Stepwise mutation of a minibinder against cytidine deaminase

Target, cytidine deaminase: MAQVNALCHQTNLPQVEADQIQQLVRSCQAAKKFAYCPYSNFPVGAALLTTDGKIFSGCNVENASFPLGICAERTAIQKAISEGYKEFKAMAVASNKQDDFVAPCGACRQVMREFGKDWAVFLAKPDGSYITHSLQELLPLSFGPEDLKNL

Starting binder: MKIEDLKELFKEIEDLLKSKGYLVEPFSMIFNDKLGYYFIDAYEPDKPASPSLFVNVVYIKGKELRVQVYPYEKTDKVLEVIDELIEIIKKR

Here is the predicted structure of the unmutated complex.
């Protein structure tokens, strides 16, 4: 077989049902509306799915001291962790950009990696269309907690 | 490539990005002589939540050096920076 249909066959990613993907896309778009981004005017929303089927959403929260800003993905993760959920299988991310799909920044990819290699990542446009990546594609050969145990 | 060469590569990448006026957030982890891992987000100073590009460098001893450059935007400036990054990497 020269090629497998990527839309029909997700590689080694956790299975995420079509209705869950739609819930994630809607949730990240809804969270985007609450972004605190007066310095960039670039609102971002994120929504994650736990292995238990729960969704947590977040938005970016900027700071006048720019390095103290928190991305939408980390906001969602921090909310989930603060409620006792530590096992995740998917993240959806949305911005207002109509002509391209916006991916997590490098720092956010590394924060996601702390909690697993096998995230499905959905990048959404405002019209609800999306593309799918894996965290391993977005952060190849990444460093994680298991690497500290083997030092 | 040696670990010292890898540290010099990380510094050269970071210095290039700074020379273009980017605010940078580097993360590097060089563990023992087997693995080097580095990534950096580069931002225009007036756009703190909208990085311009992401660079990821992975070194595994006895294998090869892999470099990923992800442009979040495709401006002439970003494309020029990518060309200069390629030249830095080719020298190694």
């Amino acid at each position: 077989m020269a090629q497998v249909n990527a839309l029909c066959h997700q590689t080694n990613l956790p299975q995420v049902e079509a209705d869950q993907i739609q819930q994630l896309v809607r949730s990240c778009q809804a969270a985007k509306k609450f972004a605190y981004c007066p310095y960039s005017n670039f609102p971002v929303g994120a929504a994650l799915l736990t292995t238990d089927g729960k969704i947590f959403s977040g938005c970016n929260v900027e700071n006048a001291s720019f390095p103290l800003g928190i991305c939408a993905e980390r906001t969602a993760i921090q909310k989930a962790i603060s409620e006792g959920y530590k096992e995740f299988k998917a993240m959806a991310v949305a911005s207002n950009k109509q002509d391209d799909f916006v991916a997590p920044c490098g720092a956010c990819r590394q924060v996601m990696r702390e909690f697993g290699k096998d995230w499905a990542v959905f990048l959404a446009k405002p019209d609800g269309s999306y593309i799918t990546h894996s965290l391993q594609e977005l952060l190849p050969l990444s460093f994680g907690p298991e690497d500290l145990k083997n030092l | 490539m040696k670990i010292e060469d890898l540290k010099e590569l990380f510094k050269e990448i970071e210095d290039l990005l700074k020379s273009k006026g980017y605010l940078v957030e580097p993360f590097s982890m060089i563990f023992n002589d087997k693995l080097g891992y580095y990534f950096i987000d580069a931002y225009e100073p007036d756009k703190p939540a909208s990085p311009s590009l992401f660079v990821n460098v992975v070194y595994i001893k006895g294998k090869e050096l892999r470099v990923q450059v992800y442009p979040y935007e495709k401006t002439d400036k970003v494309l020029e920076v990518i060309d200069e990054l390629i030249e830095i990497i080719k020298k190694r």

All structures and all changes in binding described here were predicted by computation, and none was checked by measurement.

1. The first step applied E25I/D41M/Y70W to the starting binder, which had no reliable pose from which to read contacts. With these mutations, the predicted affinity fell. The variant also lacked a reliable pose, so contacts could not explain the drop, and the starting binder remained the current lead.

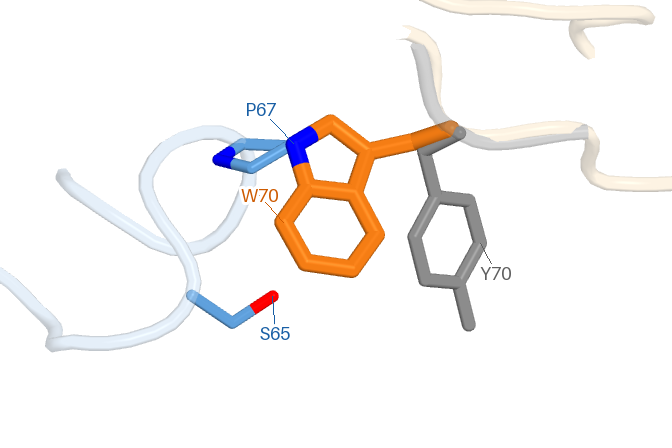
Y70W near target S65 and P67, with the old binder laid onto the new pose (old side chain gray, new one orange, target residues blue). Throughout, dashed lines are the polar contacts of just the one model drawn; the discussion ignores those that don't recur across predictions.

2. P48R/S50I/R66Y changed two loop residues and one in the fourth strand, all still without defined contacts. The trio seemed to help modelled binding greatly and became the current lead. R48 lay against target Y39 and F66 and hydrogen-bonded to the backbone of target N63 and A64. I50 met target F42 and V102, and Y66 met target P140 and L141. Covering these nonpolar patches probably anchored the binder, although no single mutation could be credited.

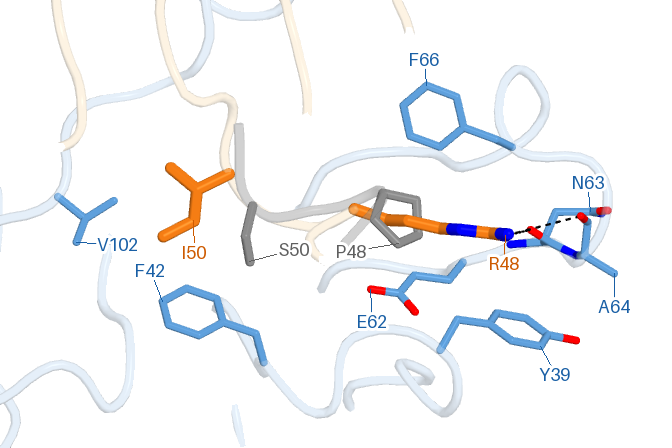
P48R/S50I with target Y39, F42, N63, A64, F66 and V102.

3. D41F/R48F replaced that arginine and a second-strand aspartate, which touched target C105 and G106 and hydrogen-bonded to the backbone of target G106 and A107. With the pair applied, binding was predicted to be greatly reduced. No dependable pose remained, and the lead was kept. Phenylalanine side chains cannot form these hydrogen bonds, so either mutation may have removed an anchor.

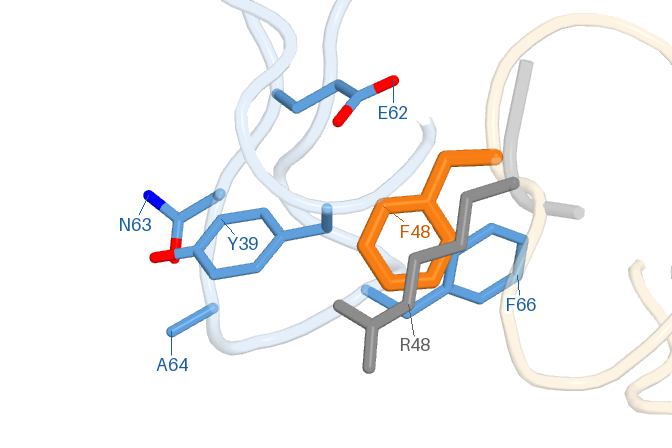
R48F, laid onto the earlier pose, with target Y39, N63, A64 and F66.

4. Q68F replaced a fourth-strand glutamine that touched target P140 and hydrogen-bonded to the backbone of target L138. The computed affinity rose, and the mutation was carried forward. F68 rested on both target residues, suggesting that an aromatic ring on this leucine and proline surface was worth more than the lost bond.

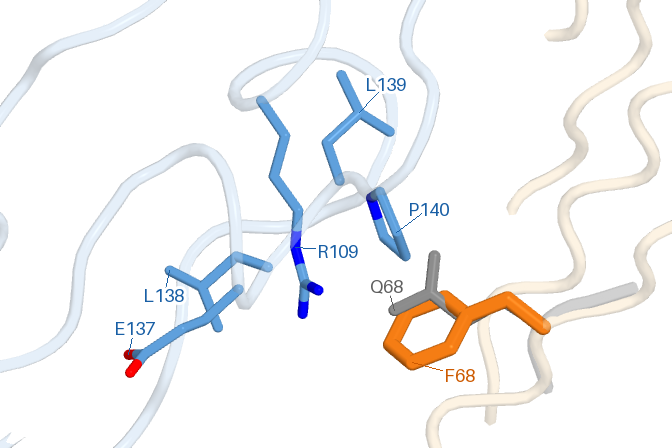
Q68F with target L138, L139 and P140.

5. Y72W enlarged a loop tyrosine that lay on target A103 and P104 and hydrogen-bonded to target R109 and the P104 backbone. It seemed to matter little for predicted binding, and Y72 stayed. The tryptophan spread over target A103, P104, C105 and R109, trading the earlier bonds for one to the A103 backbone. Wider packing may have offset the polar loss.

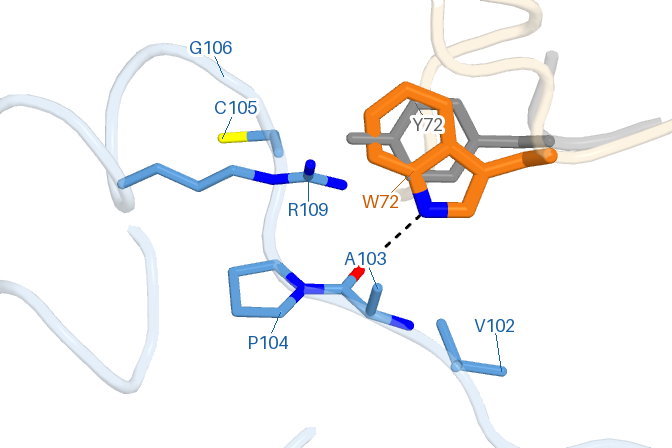
Y72W with target A103, P104, C105 and R109.

6. E25K/F39L altered a first-strand glutamate touching target F66 and a second-strand phenylalanine touching target G106, A107 and Q110. Binding was expected to be enhanced, and this variant became the current lead. K25 lay along target F66 and P67 and hydrogen-bonded to the target G69 backbone, while L39 touched only target G106. Binder M29 gained target F143, and binder F31 and K34 gained target L151, though binder I30, Y37 and Y70 lost contacts. The lysine's reach or the leucine's smaller size may have improved the seating.

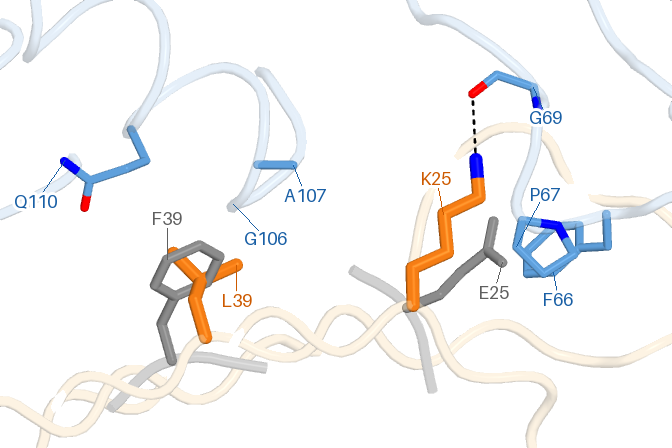
E25K/F39L with target F66, P67, G69, G106, A107 and Q110.

7. Y72E put an acid in place of the tyrosine, which still lay on target A103 and P104 and now hydrogen-bonded to target R109 and the P104 and G106 backbone. The predicted affinity fell sharply, so the mutation was dropped. E72 only grazed target F101 and V102, and the binder shifted. Since tryptophan had been tolerated, the site probably needed an aromatic ring more than a charge complementary to target R109.

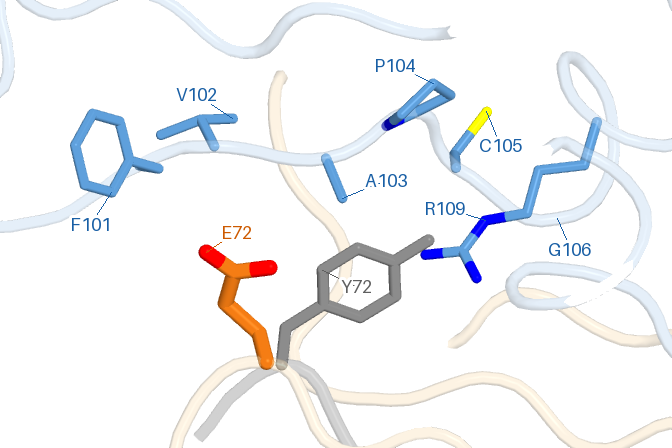
Y72E with target F101, V102, A103, P104 and R109.

8. K34E reversed the charge of a second-strand lysine that leaned on target L151. This seemed to hurt modelled binding, and K34 was retained. E34 found no stable partner, and binder V58 and I60 lost target F143 and D147, although binder Y70 regained target A103. Glutamate offers less hydrocarbon than lysine and may also have been repelled by nearby target acids.

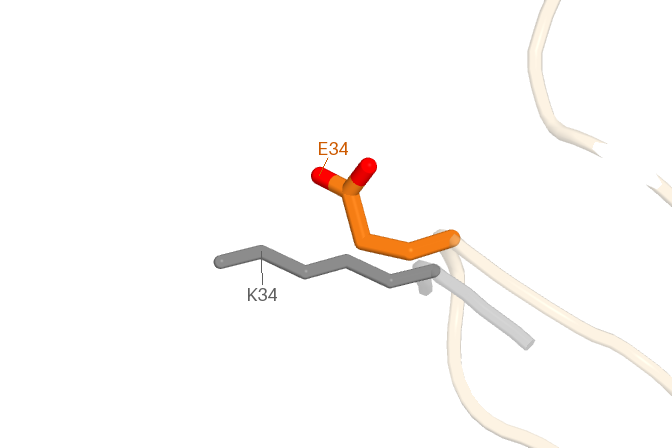
K34E, with the old binder laid onto the new pose and no target residue close enough to draw.

9. M29H/Y70P replaced a first-strand methionine on target F143 and a fourth-strand tyrosine on target R109. Computed binding was greatly reduced, and the lead was unchanged. The variant could not be placed with confidence. Proline may have disrupted the strand, or histidine may have suited the nonpolar contact poorly.

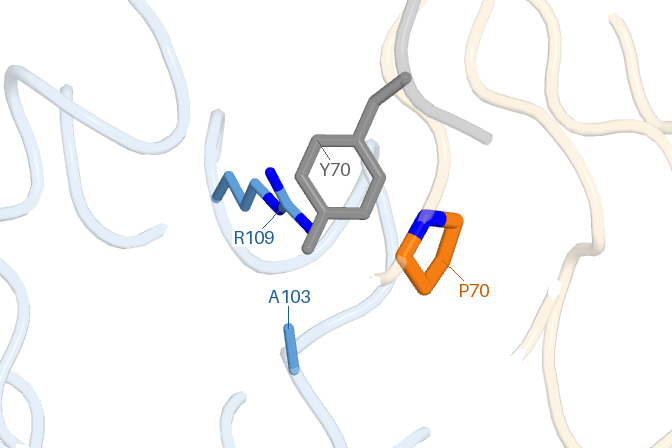
Y70P, laid onto the earlier pose, with target A103 and R109.

10. F27H/L35I changed a first-strand phenylalanine on target A107 and a second-strand leucine on target F143 and L151. The predicted affinity rose, making this the current lead. I35 kept both partners, H27 only brushed target A107, and binder L39 now reached that alanine. The smaller ring may have made room, or isoleucine may have steadied the strand, but the contacts changed too little to say.

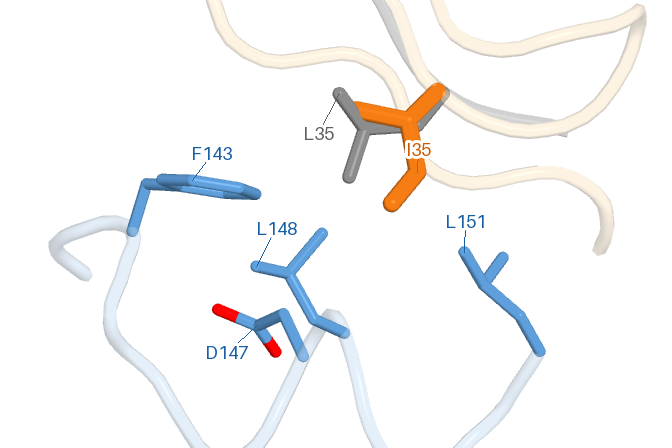
L35I with target F143, D147, L148 and L151.

11. D41P changed only the aspartate, which still touched target C105 and G106 and bonded to the backbone of target G106 and A107. It seemed to hurt predicted binding badly and was discarded. No reliable pose survived. Target G106 and A107 begin a helix, where exposed backbone NH groups typically welcome a carboxylate. Proline could not supply one and may also have distorted the strand.

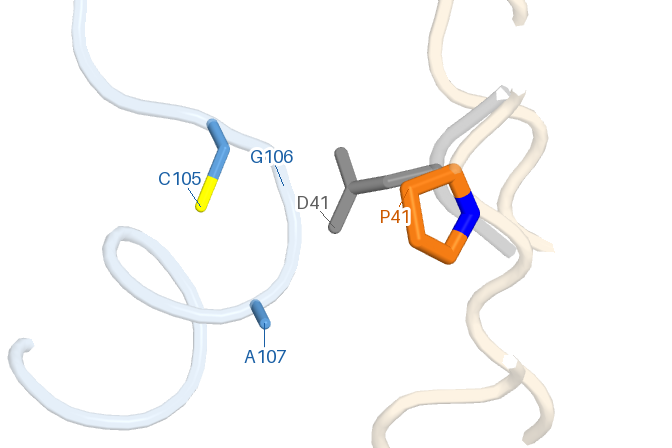
D41P, laid onto the earlier pose, with target C105, G106 and A107.

12. I35L/R48K/V58I involved I35 on target F143 and L151, R48 on target F66, and third-strand V58 on target F143. With these applied, binding was expected to be roughly maintained, and the lead stood. All three kept their partners, and I58 added target S142. The swaps probably preserved enough size and chemistry to do the same jobs.

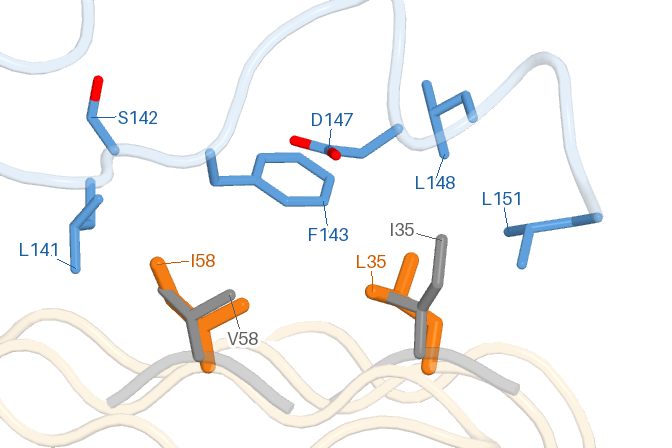
I35L/V58I with target S142, F143 and L151.

13. I50W/F54P replaced the loop isoleucine on target F42 and V102 and a third-strand phenylalanine on target G106, R109 and L139. The computed affinity fell steeply, and neither was kept. The model no longer settled on a pose. Tryptophan may have been too bulky, while proline removed a central ring and a backbone NH from the strand.

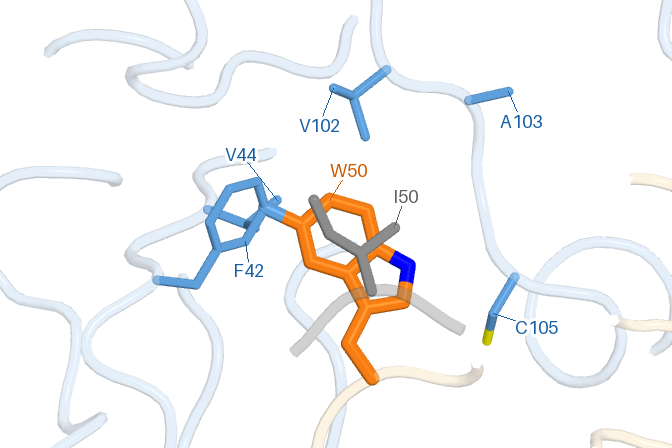
I50W with target F42, V102, A103 and C105.

14. P51Y/I60M changed a loop proline on target C105 and a third-strand isoleucine on target D147. The pair seemed very harmful to modelled binding and was set aside. Both contacts persisted, and Y51 added a hydrogen bond to target R109. However, the binder moved, gaining some contacts while its L39, F54 and V58 lost target A107, L139 and F143, respectively. A larger, less rigid residue at 51 may have unseated it, though I60M could have contributed.

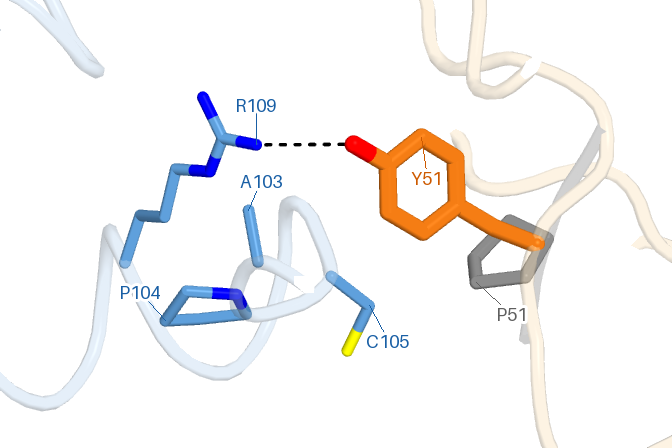
P51Y with target A103, P104, C105 and R109.

15. K25N/Y37K/D41E changed three hydrogen-bonding residues. K25 lay on target F66 and P67, now bonding to the F66 backbone. Second-strand Y37 touched target Q110 and F143 and bonded to Q110, and D41 held the start of the target helix. Binding was predicted to be greatly reduced, so the lead stayed. No trustworthy pose remained. Lost packing at 25 or 37, or an overlong acid at 41, could each have been responsible.

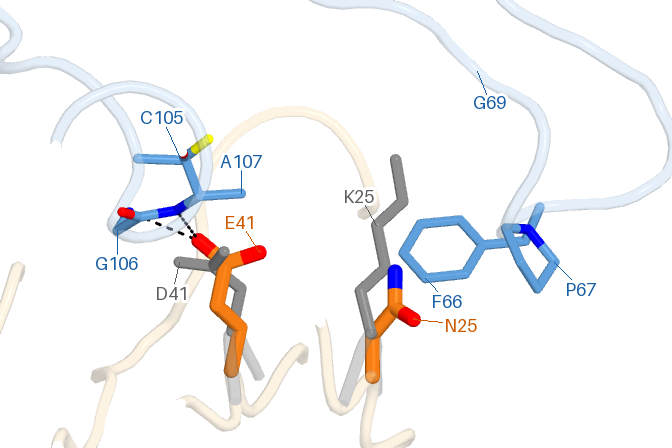
K25N/D41E with target F66, P67, G69, C105, G106 and A107.

16. D41S put a small hydroxyl side chain in place of the aspartate bonded to the backbone of target G106 and A107. The predicted affinity fell sharply, and D41 was retained. S41 scarcely reached target G106, and the binder shifted, with its L23 and K25 losing interactions with target F66 and its M29 losing target F143. Serine suits a strand better than proline does, so this result pointed to the carboxylate itself as an anchor.

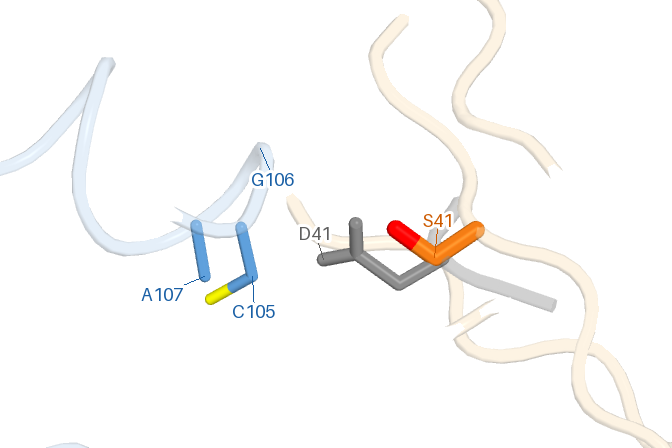
D41S with target C105, G106 and A107.

The best design overall came from step 10 and carried E25K/F27H/L35I/F39L/P48R/S50I/R66Y/Q68F. It had a confidently modelled interface and was predicted to bind far better than the starting binder.

Final binder: MKIEDLKELFKEIEDLLKSKGYLVKPHSMIFNDKIGYYLIDAYEPDKRAIPSLFVNVVYIKGKELYVFVYPYEKTDKVLEVIDELIEIIKKR

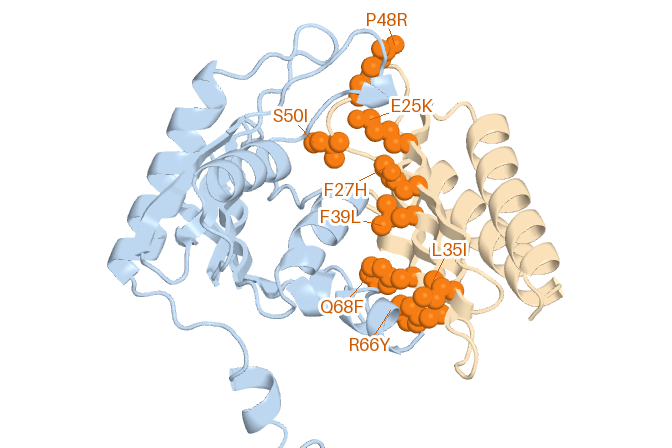
The final complex, with the target pale blue, the binder pale orange and side chains that differ from the start as orange spheres.

For this target, the predictions favored an aspartate at binder position 41, facing the backbone of target G106 and A107, and an aromatic residue at 72, over target A103 and P104. They also favored nonpolar cover around these anchors: binder F68 and Y66 on target L138 to L141, I50 on target F42 and V102, F54 on target G106, R109 and L139, and M29 with aliphatic residues at 35 and 58 around target F143. Long basic side chains suited positions 25 and 48, beside target F66, and 34, beside target L151. Only the preferences at 34, 41, 68 and 72 were tested by single mutations.

The predictions argued against replacing D41, placing acids at 34 or 72, and putting proline in the strands. Large aromatics at 50 or 51 also looked unfavorable, though they were tried only alongside other mutations.